Fitting a nanobody to a polysaccharide biosynthesis enzyme

A protein surface that mixes oily side chains with charges and exposed backbone poses an awkward chemical problem: a binder must cover the nonpolar parts without leaving polar groups cut off from both water and hydrogen-bond partners. The site considered here was such a surface, formed mostly by helices and strands of an Enterobacterales enzyme involved in the biosynthesis of extracellular polysaccharides.

Target sequence: MTYPHQPDHITLVITHGVQRDKLTEYEHWLEKLMADAAGFAGYQSVKILRPVHGETIYTVLVRFDNIDNLYQWIQSGQRESREKALASLLSGQEYIELRTQA

Starting nanobody (VHH): QVQLVESGGGVVQPGRSLRLSCAASGFTYVDLSEGWYRQAPGKQRELVASILTIDGRTNYADSVKGRFTISRDNSKNTMYLQMNSLKPEDTAVYYCAKLVLPMIYITEQYWGQGTQVTVSS

Backbone model:
Amino acid sequence: MTYPHQPDHITLVITHGVQRDKLTEYEHWLEKLMADAAGFAGYQSVKILRPVHGETIYTVLVRFDNIDNLYQWIQSGQRESREKALASLLSGQEYIELRTQA
Amino acid sequence: QVQLVESGGGVVQPGRSLRLSCAASGFTYVDLSEGWYRQAPGKQRELVASILTIDGRTNYADSVKGRFTISRDNSKNTMYLQMNSLKPEDTAVYYCAKLVLPMIYITEQYWGQGTQVTVSS
Repeated sequence: MTYPHQPDHITLVITHGVQRDKLTEYEHWLEKLMADAAGFAGYQSVKILRPVHGETIYTVLVRFDNIDNLYQWIQSGQRESREKALASLLSGQEYIELRTQA
Repeated sequence: QVQLVESGGGVVQPGRSLRLSCAASGFTYVDLSEGWYRQAPGKQRELVASILTIDGRTNYADSVKGRFTISRDNSKNTMYLQMNSLKPEDTAVYYCAKLVLPMIYITEQYWGQGTQVTVSS
């Protein structure tokens, strides 16, 4: 439960089901997400688990060194997200988790 | 269908204590933070205390530091505000709030209905 005093990291895990005819637009959205996150303090990595053949489910893992830096990134893009209809690209509800690791 | 319900408000004498509760129900979104706000007549709503959901870090308004304590019981999905050494200046409607992330880059803040706290002789 208590860990040594080294930086923890925090991962935002995003699951998207994408409409079949919107995959190209969604991939463009992913490129913007990666570029935006990479510009923030504490950014560590992004990993994209693309769907297997014939499917449209993506899992995106964005890792930051701590919760404060991750929150700054999430909230900084809010204006752009309000102008863009990510929901119009998805086939269902977005699922998001926050995970901590030692 | 996120719902926040406050309870525990009332009328008390200066120097006494109250404990507010905020029960959350009906949601699947990741929580970013939770908090208590208050609004006195003729004033803007102000943050009283907040707690970050993932790591439990707290923040307090200067006017309540050392007197108020925010806490969470994850097993009951309930947040609390312990208010000690109450002063007439603490008289307000107290609202619980939850900041959530329903979609990446889209944060939303949900509010309860409010509970009245009155501190008077």

All structures were modelled, and every effect on binding came from a computational assessment of the interface rather than an experiment. Residues are numbered sequentially along each chain, not by an antibody convention.

At the outset, the binder's CDR1 loop touched target Tyr71, Ile96 and Leu98, CDR2 sat by target Ile67 and Asp68, and CDR3 lay across target Ile14, Trp29, Trp73 and their neighbours. Each candidate was made from the template, meaning the best design so far, and compared with it.

1. The substitution p.Ile54Lys changed a CDR2 residue that had rested against target Ile10, Ile67 and Thr100. It gave a predicted gain, and the candidate became the template. Binder Lys54 touched target Ile67 and Leu98 and hydrogen-bonded to the Leu98 backbone. Lysine probably suited this spot because its carbon chain could cover nonpolar surface while its amine reached a polar partner.

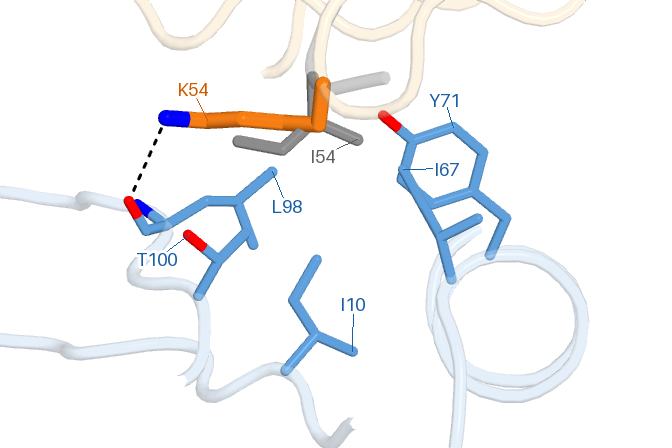
The p.Ile54Lys site, with the old side chain in gray, the new one in orange and target residues including Ile67, Leu98 and Thr100 in blue. In every panel, a dashed line is a polar contact in that particular model; the discussion ignores those that don't recur across predictions.

2. In CDR2, p.Arg57Leu replaced the arginine that formed a salt bridge with target Asp68. This candidate ranked far worse and was set aside. No reliable binding pose emerged, but leucine cannot pair with a carboxylate, so this template may have depended on the bridge.

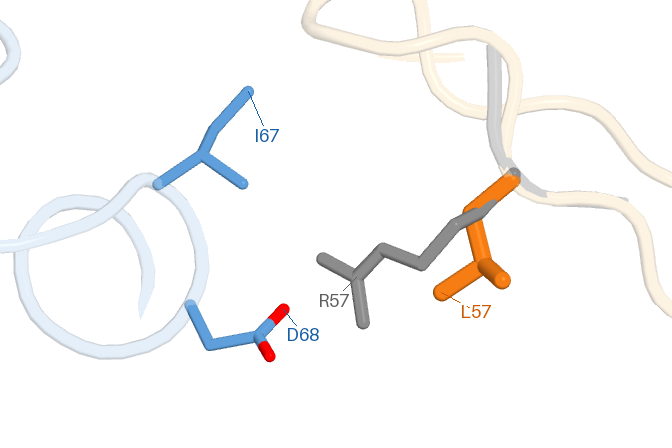
The p.Arg57Leu variant laid onto the template's pose, beside target Ile67 and Asp68.

3. Binder Val30, in CDR1, lay against the target strand at Ile96, Glu97 and Leu98. The substitution p.Val30Lys was predicted to weaken binding greatly, and the model could not place the nanobody with confidence. A long, charged side chain may have fitted poorly where a small one had covered nonpolar surface.

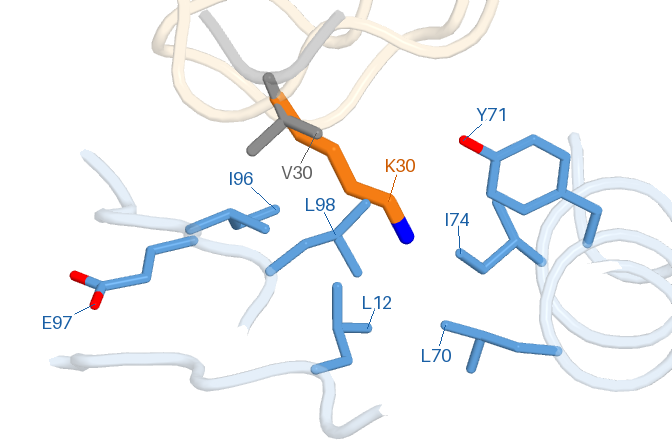
The p.Val30Lys variant overlaid on the template's pose, near target Ile96, Glu97 and Leu98.

4. The pair p.Leu52Gly/p.Pro102Lys altered two marginal contacts: Leu52 in CDR2 grazed target Asp68 and Tyr71, and Pro102 in CDR3 grazed target Ile96. It was predicted to stabilize the complex and was carried forward. Binder Gly52 only brushed target Ile67, and Lys102 found no steady partner. Elsewhere, binder Asp55 gained packing and a hydrogen bond to the backbone of target Ile67, while binder Arg57 traded its salt bridge for contact with target Asn66. The hydrogen bonds from binder Leu32 and Lys54 also disappeared. CDR2 may have resettled favorably, though neither substitution could be credited alone.

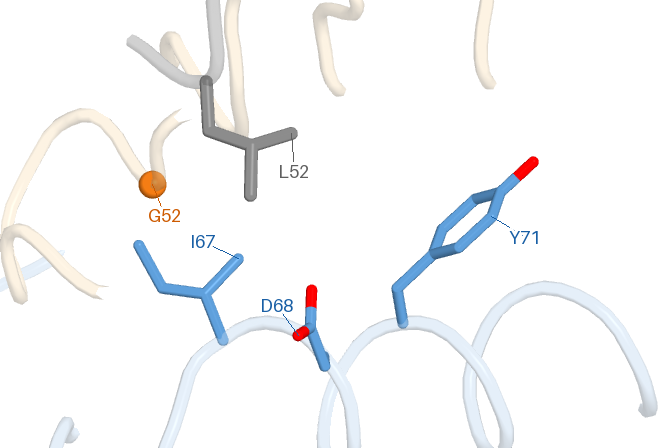
The p.Leu52Gly site with target Ile67, Asp68 and Tyr71.

5. Within CDR2, p.Thr53Ser/p.Arg57Leu changed a threonine that skimmed target Ile67 and the arginine now resting on target Asn66. The candidate ranked better and became the template. Binder Ser53 lightly touched target Ile67 and Leu98, and binder Leu57 lay against target Gln6 and Asn66. Unlike in candidate 2, there was no salt bridge to lose, which may explain why leucine was now acceptable, although the serine could also have contributed.

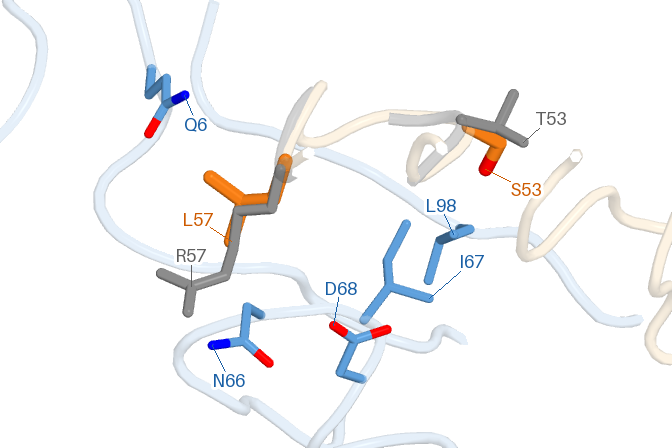
The p.Thr53Ser/p.Arg57Leu sites with target Gln6, Asn66, Ile67 and Leu98.

6. With p.Val30Phe/p.Ile104Leu, the changes fell on the CDR1 valine covering target Ile96 and Leu98 and on a CDR3 isoleucine contacting target Ile14, Trp73 and Glu94. A large predicted loss followed, and the pose shifted. Binder Phe30 additionally reached target Leu12 and Glu97. Binder Leu104 kept the backbone hydrogen bond to target Glu94 but left Trp73 for Trp29 and Ile96. Either the added bulk or the altered branching could have displaced the loops.

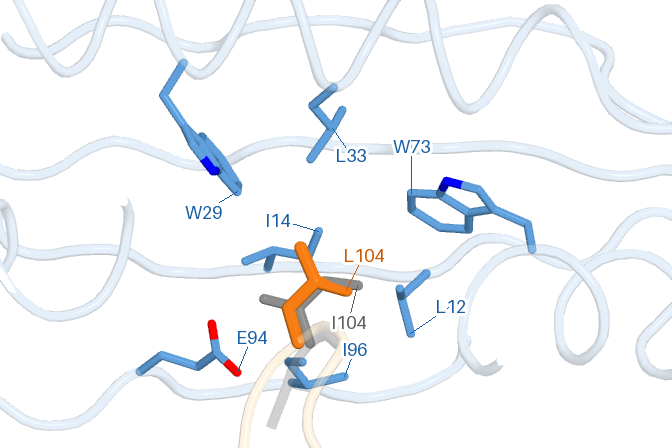
The p.Ile104Leu site among target Ile14, Trp29, Trp73, Glu94 and Ile96.

7. In CDR3, p.Leu99Phe/p.Ile104Tyr replaced the leucine on target Tyr71 and the isoleucine on target Ile14, Trp73 and Glu94. The combination was predicted to be strongly deleterious and yielded no dependable pose. One or both rings may have been too large for the available space.

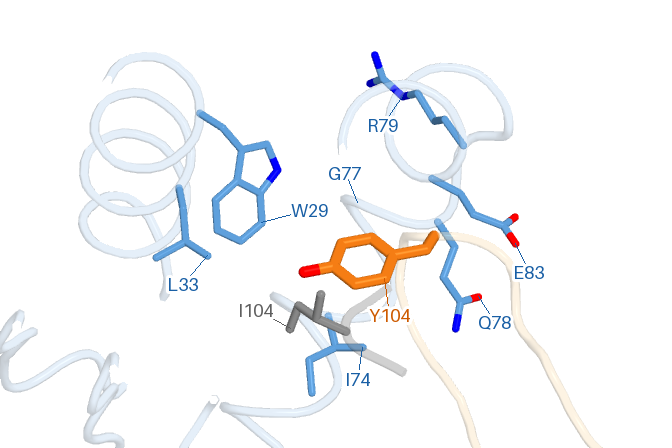
The p.Ile104Tyr substitution laid onto the template's pose, near target Trp29, Leu33 and Ile74.

8. The substitution p.Leu101Lys changed a CDR3 leucine nestled among target Leu12, Ile74 and Ile96. It was predicted to destabilize the complex severely, and the binding geometry was left uncertain. The likely cost was burying a charge among hydrocarbon side chains that could not replace its surrounding water.

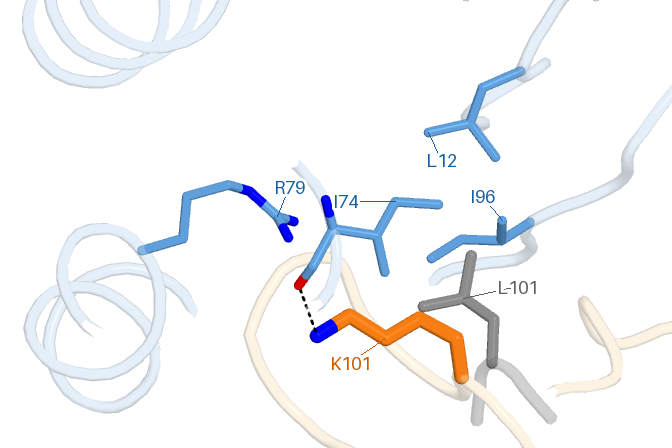
The p.Leu101Lys site with target Leu12, Ile74 and Ile96.

9. Binder Ser53 made glancing contact with target Ile67 and Leu98, while binder Tyr105, in CDR3, leaned on target Trp29 and Arg82. The candidate p.Ser53Arg/p.Tyr105Ser ranked far worse. Without a trustworthy pose, crowding in CDR2 and loss of the aromatic ring both remained plausible causes.

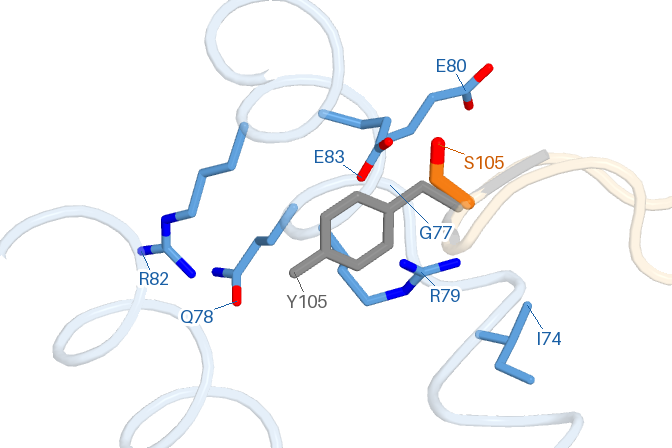
The p.Tyr105Ser site with target Ile74, Gly77, Arg82 and Glu83.

10. On its own, p.Tyr105Gln exchanged the ring lying against target Trp29 and Arg82 for a flexible amide. The predicted loss was large, and no convincing arrangement of the complex emerged. This single change suggested that the tyrosine's broad face supplied packing that glutamine could not.

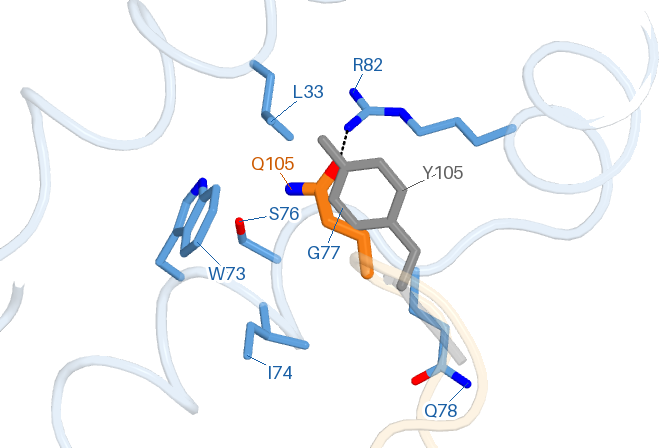
The p.Tyr105Gln site with target Leu33, Trp73, Gly77 and Arg82.

11. The pair p.Leu99Phe/p.Tyr105Leu added a ring at the CDR3 contact with target Tyr71 and removed the one beside target Trp29 and Arg82. Binding was predicted to weaken sharply, with the pose unresolved. Hydrophobicity at both positions was apparently insufficient, though either substitution could have been responsible.

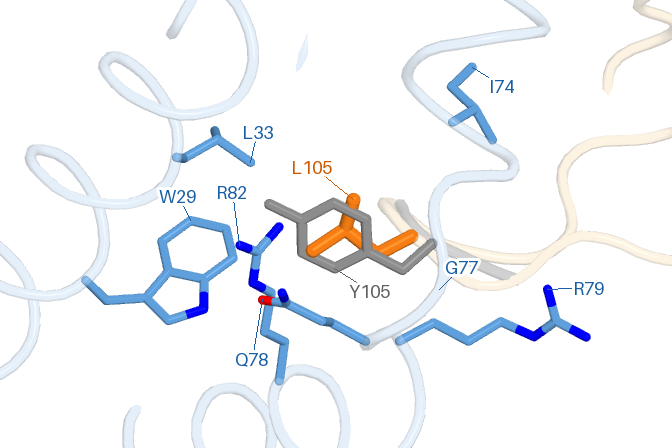
The p.Tyr105Leu site with target Trp29, Leu33 and Arg82.

12. In p.Asp55Asn/p.Met103Ser, the outgoing CDR2 aspartate touched target Pro7 and Ile67 and hydrogen-bonded to the Ile67 backbone, while the CDR3 methionine touched target Glu94. The candidate ranked far worse. Binder Asn55 kept only the packing against target Ile67, and neighbouring Leu57 lost target Gln6 and Asn66. Binder Ser103 hydrogen-bonded to target Glu83. This and other new contacts perhaps failed to offset a loosened CDR2, but the two substitutions were not separated.

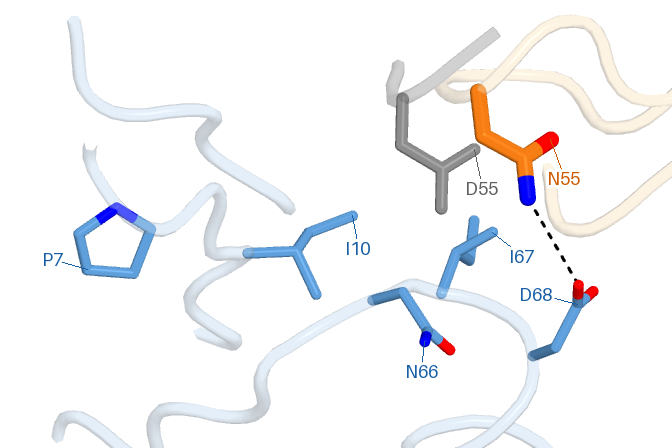
The p.Asp55Asn site with target Pro7, Asn66 and Ile67.

13. The single substitution p.Asp55Leu replaced the same aspartate, with its contact to target Pro7 and hydrogen bond to target Ile67. It was predicted to be highly deleterious, and the nanobody could not be placed reliably. Leucine's side chain cannot hydrogen-bond, so it may have left the target backbone without a partner.

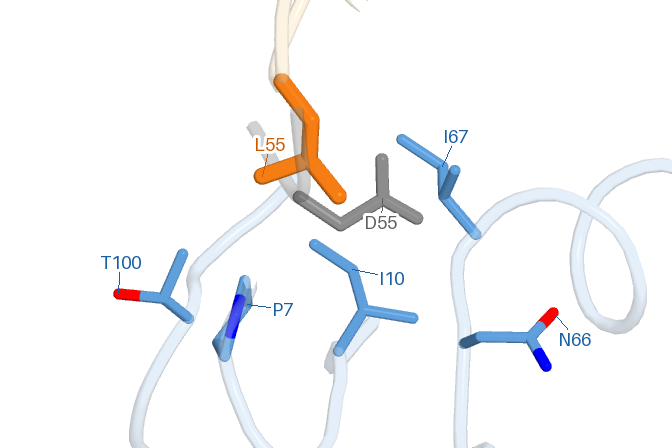
The p.Asp55Leu site with target Pro7, Ile10 and Ile67.

14. In CDR3, p.Ile106Ser shortened a side chain that had rested on target Glu83. This was predicted to strengthen binding, and the candidate became the template. Binder Ser106 only brushed target Gln78, but its neighbours gained contacts: Tyr105 reached target Ile74, and the Thr107 backbone hydrogen-bonded to target Gln78. Removing an oily group from beside a carboxylate may have let the loop settle more closely.

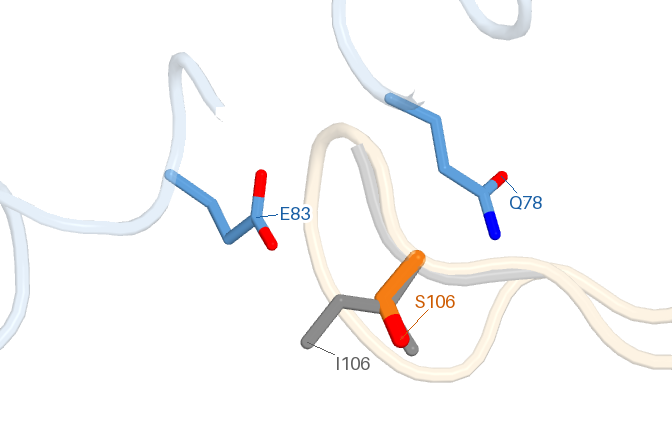
The p.Ile106Ser site with target Gln78 and Glu83.

15. Back in CDR1, p.Val30Asn changed the valine that now contacted only target Ile96. The candidate ranked worse. Binder Asn30 touched target Ile96, Glu97 and Leu98 and hydrogen-bonded to the Ile96 and Leu98 backbone, while binder Thr107 lost its backbone bond to target Gln78. The new bonds may not have repaid that loss and the cost of stripping water from an amide.

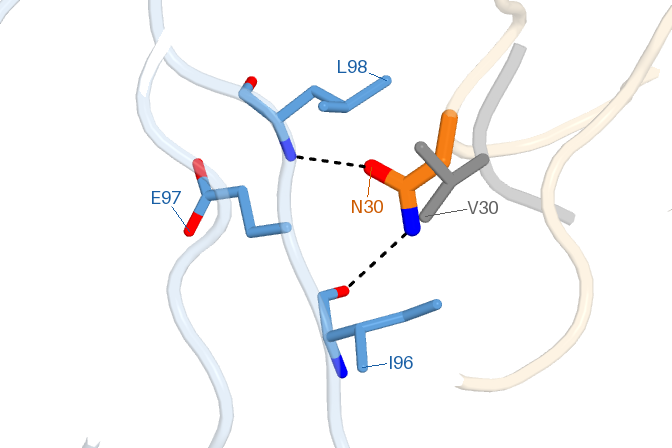
The p.Val30Asn site with target Ile96, Glu97 and Leu98.

16. The CDR3 pair p.Leu101Met/p.Tyr105His replaced the leucine among target Leu12, Ile74 and Ile96 and the tyrosine spanning target Trp29, Trp73, Ile74, Gly77, Arg82 and Glu83. The result was a large predicted loss. Binder Met101 retained the same partners. Binder His105 hydrogen-bonded to the target Ile74 backbone and reached Leu33 and Gln78, but gave up Trp29, Arg82 and Glu83. The smaller, more polar ring was a plausible cause, though methionine's flexibility could also have mattered.

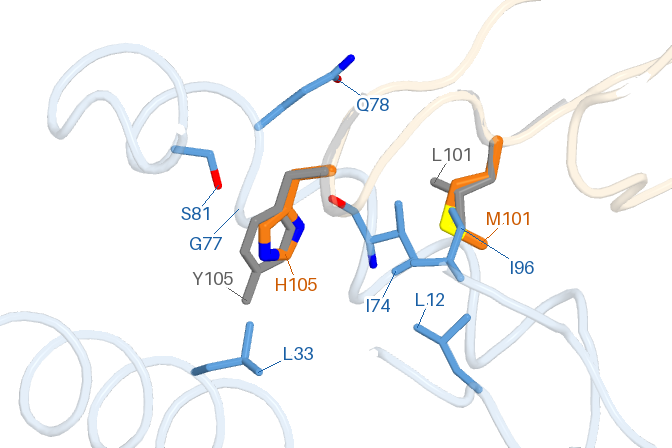
The p.Leu101Met/p.Tyr105His sites with target Leu12, Leu33, Ile74, Gly77 and Ile96.

17. In p.Leu101Ile/p.Thr107Leu, the leucine on target Leu12, Ile74 and Ile96 changed along with a CDR3 threonine that touched target Tyr71 and hydrogen-bonded to Gln78 through both backbone and side chain. The pair was predicted to destabilize the complex greatly. Binder Ile101 reached only target Ile74, while binder Leu107 lay against target Tyr71, Ile74 and Gln75 without the Gln78 bonds. Poorer nonpolar fit and lost polar anchoring could each have contributed.

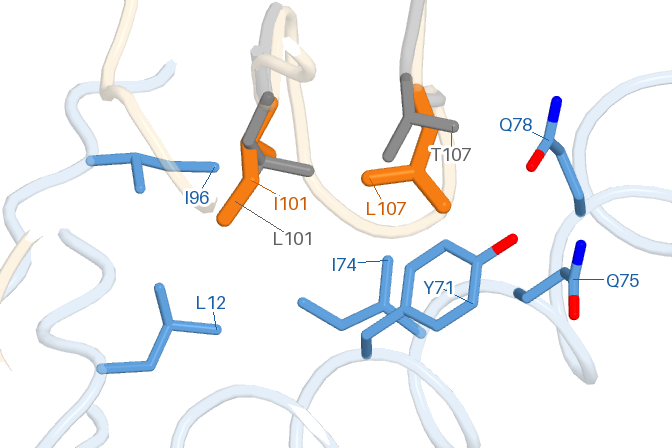
The p.Leu101Ile/p.Thr107Leu sites with target Leu12, Tyr71, Ile74 and Gln78.

18. The pair p.Asp55Glu/p.Ile104Leu lengthened the CDR2 acid beside target Pro7 and Ile67 and reshaped the CDR3 residue contacting target Ile14, Trp29, Trp73 and Glu94. It ranked far worse. Both positions kept their hydrogen bonds, but binder Glu55 exchanged target Pro7 for Ile10, and binder Leu104 lost packing against target Trp73 and Glu94. Binder Tyr105 and Thr107 lost contacts too, suggesting that a small change in shape at either site could disturb the wider interface.

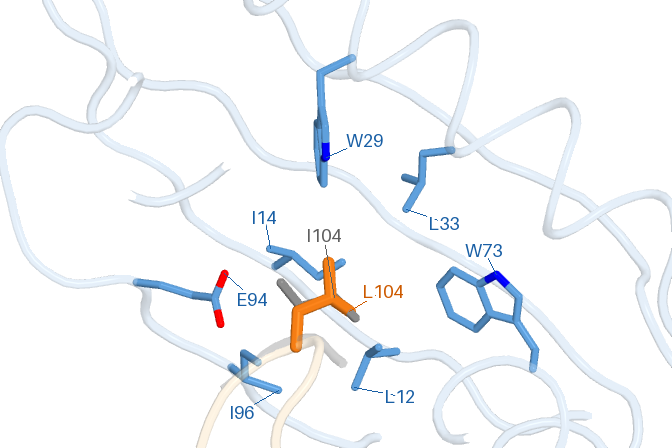
The p.Ile104Leu site with target Ile14, Trp29, Trp73 and Glu94.

The best design overall was candidate 14, which carried p.Leu52Gly/p.Thr53Ser/p.Ile54Lys/p.Arg57Leu/p.Pro102Lys/p.Ile106Ser. It ranked far better than the starting nanobody, and its interface was predicted with confidence.

Final sequence: QVQLVESGGGVVQPGRSLRLSCAASGFTYVDLSEGWYRQAPGKQRELVASIGSKDGLTNYADSVKGRFTISRDNSKNTMYLQMNSLKPEDTAVYYCAKLVLKMIYSTEQYWGQGTQVTVSS

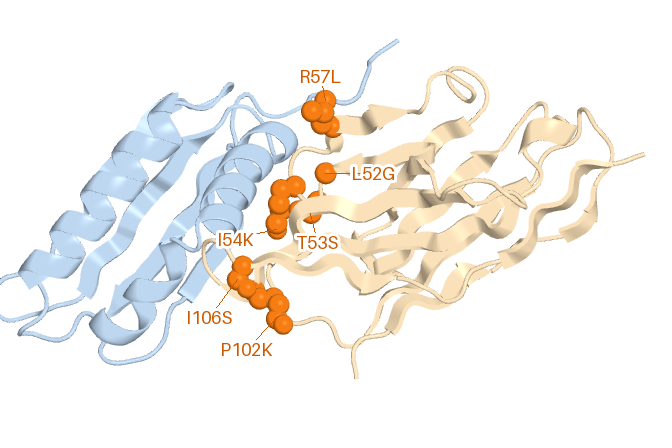
The whole final complex, with the target in pale blue, the binder in pale orange and side chains that differ from the start as orange spheres.

Against this target, the predictions favored a closely fitted, nonpolar CDR3 core: binder Leu101 among target Leu12, Ile74 and Ile96, and binder Ile104 and Tyr105 against target Trp29 and Trp73. Single substitutions supported leucine at binder position 101 and the large ring at 105, whereas the case for isoleucine at 104 and leucine at 99 rested on paired changes. Beside this core, they favored a small serine at 106, with binder Thr107 hydrogen-bonded to target Gln78.

In the other loops, the predictions favored a compact, nonpolar Val30 on target Ile96, Lys54 beside target Leu98, and a short, polar Asp55 bonded to the target Ile67 backbone. Small residues at binder positions 52 and 53 arrived in favorable pairs, and leucine at 57 was accepted only alongside Ser53, after the salt bridge had gone. The predictions argued against lysine at binder positions 30 and 101, an oily side chain at 55 and shrinking Tyr105. They also cautioned against trading well-fitted nonpolar contact for extra hydrogen bonds.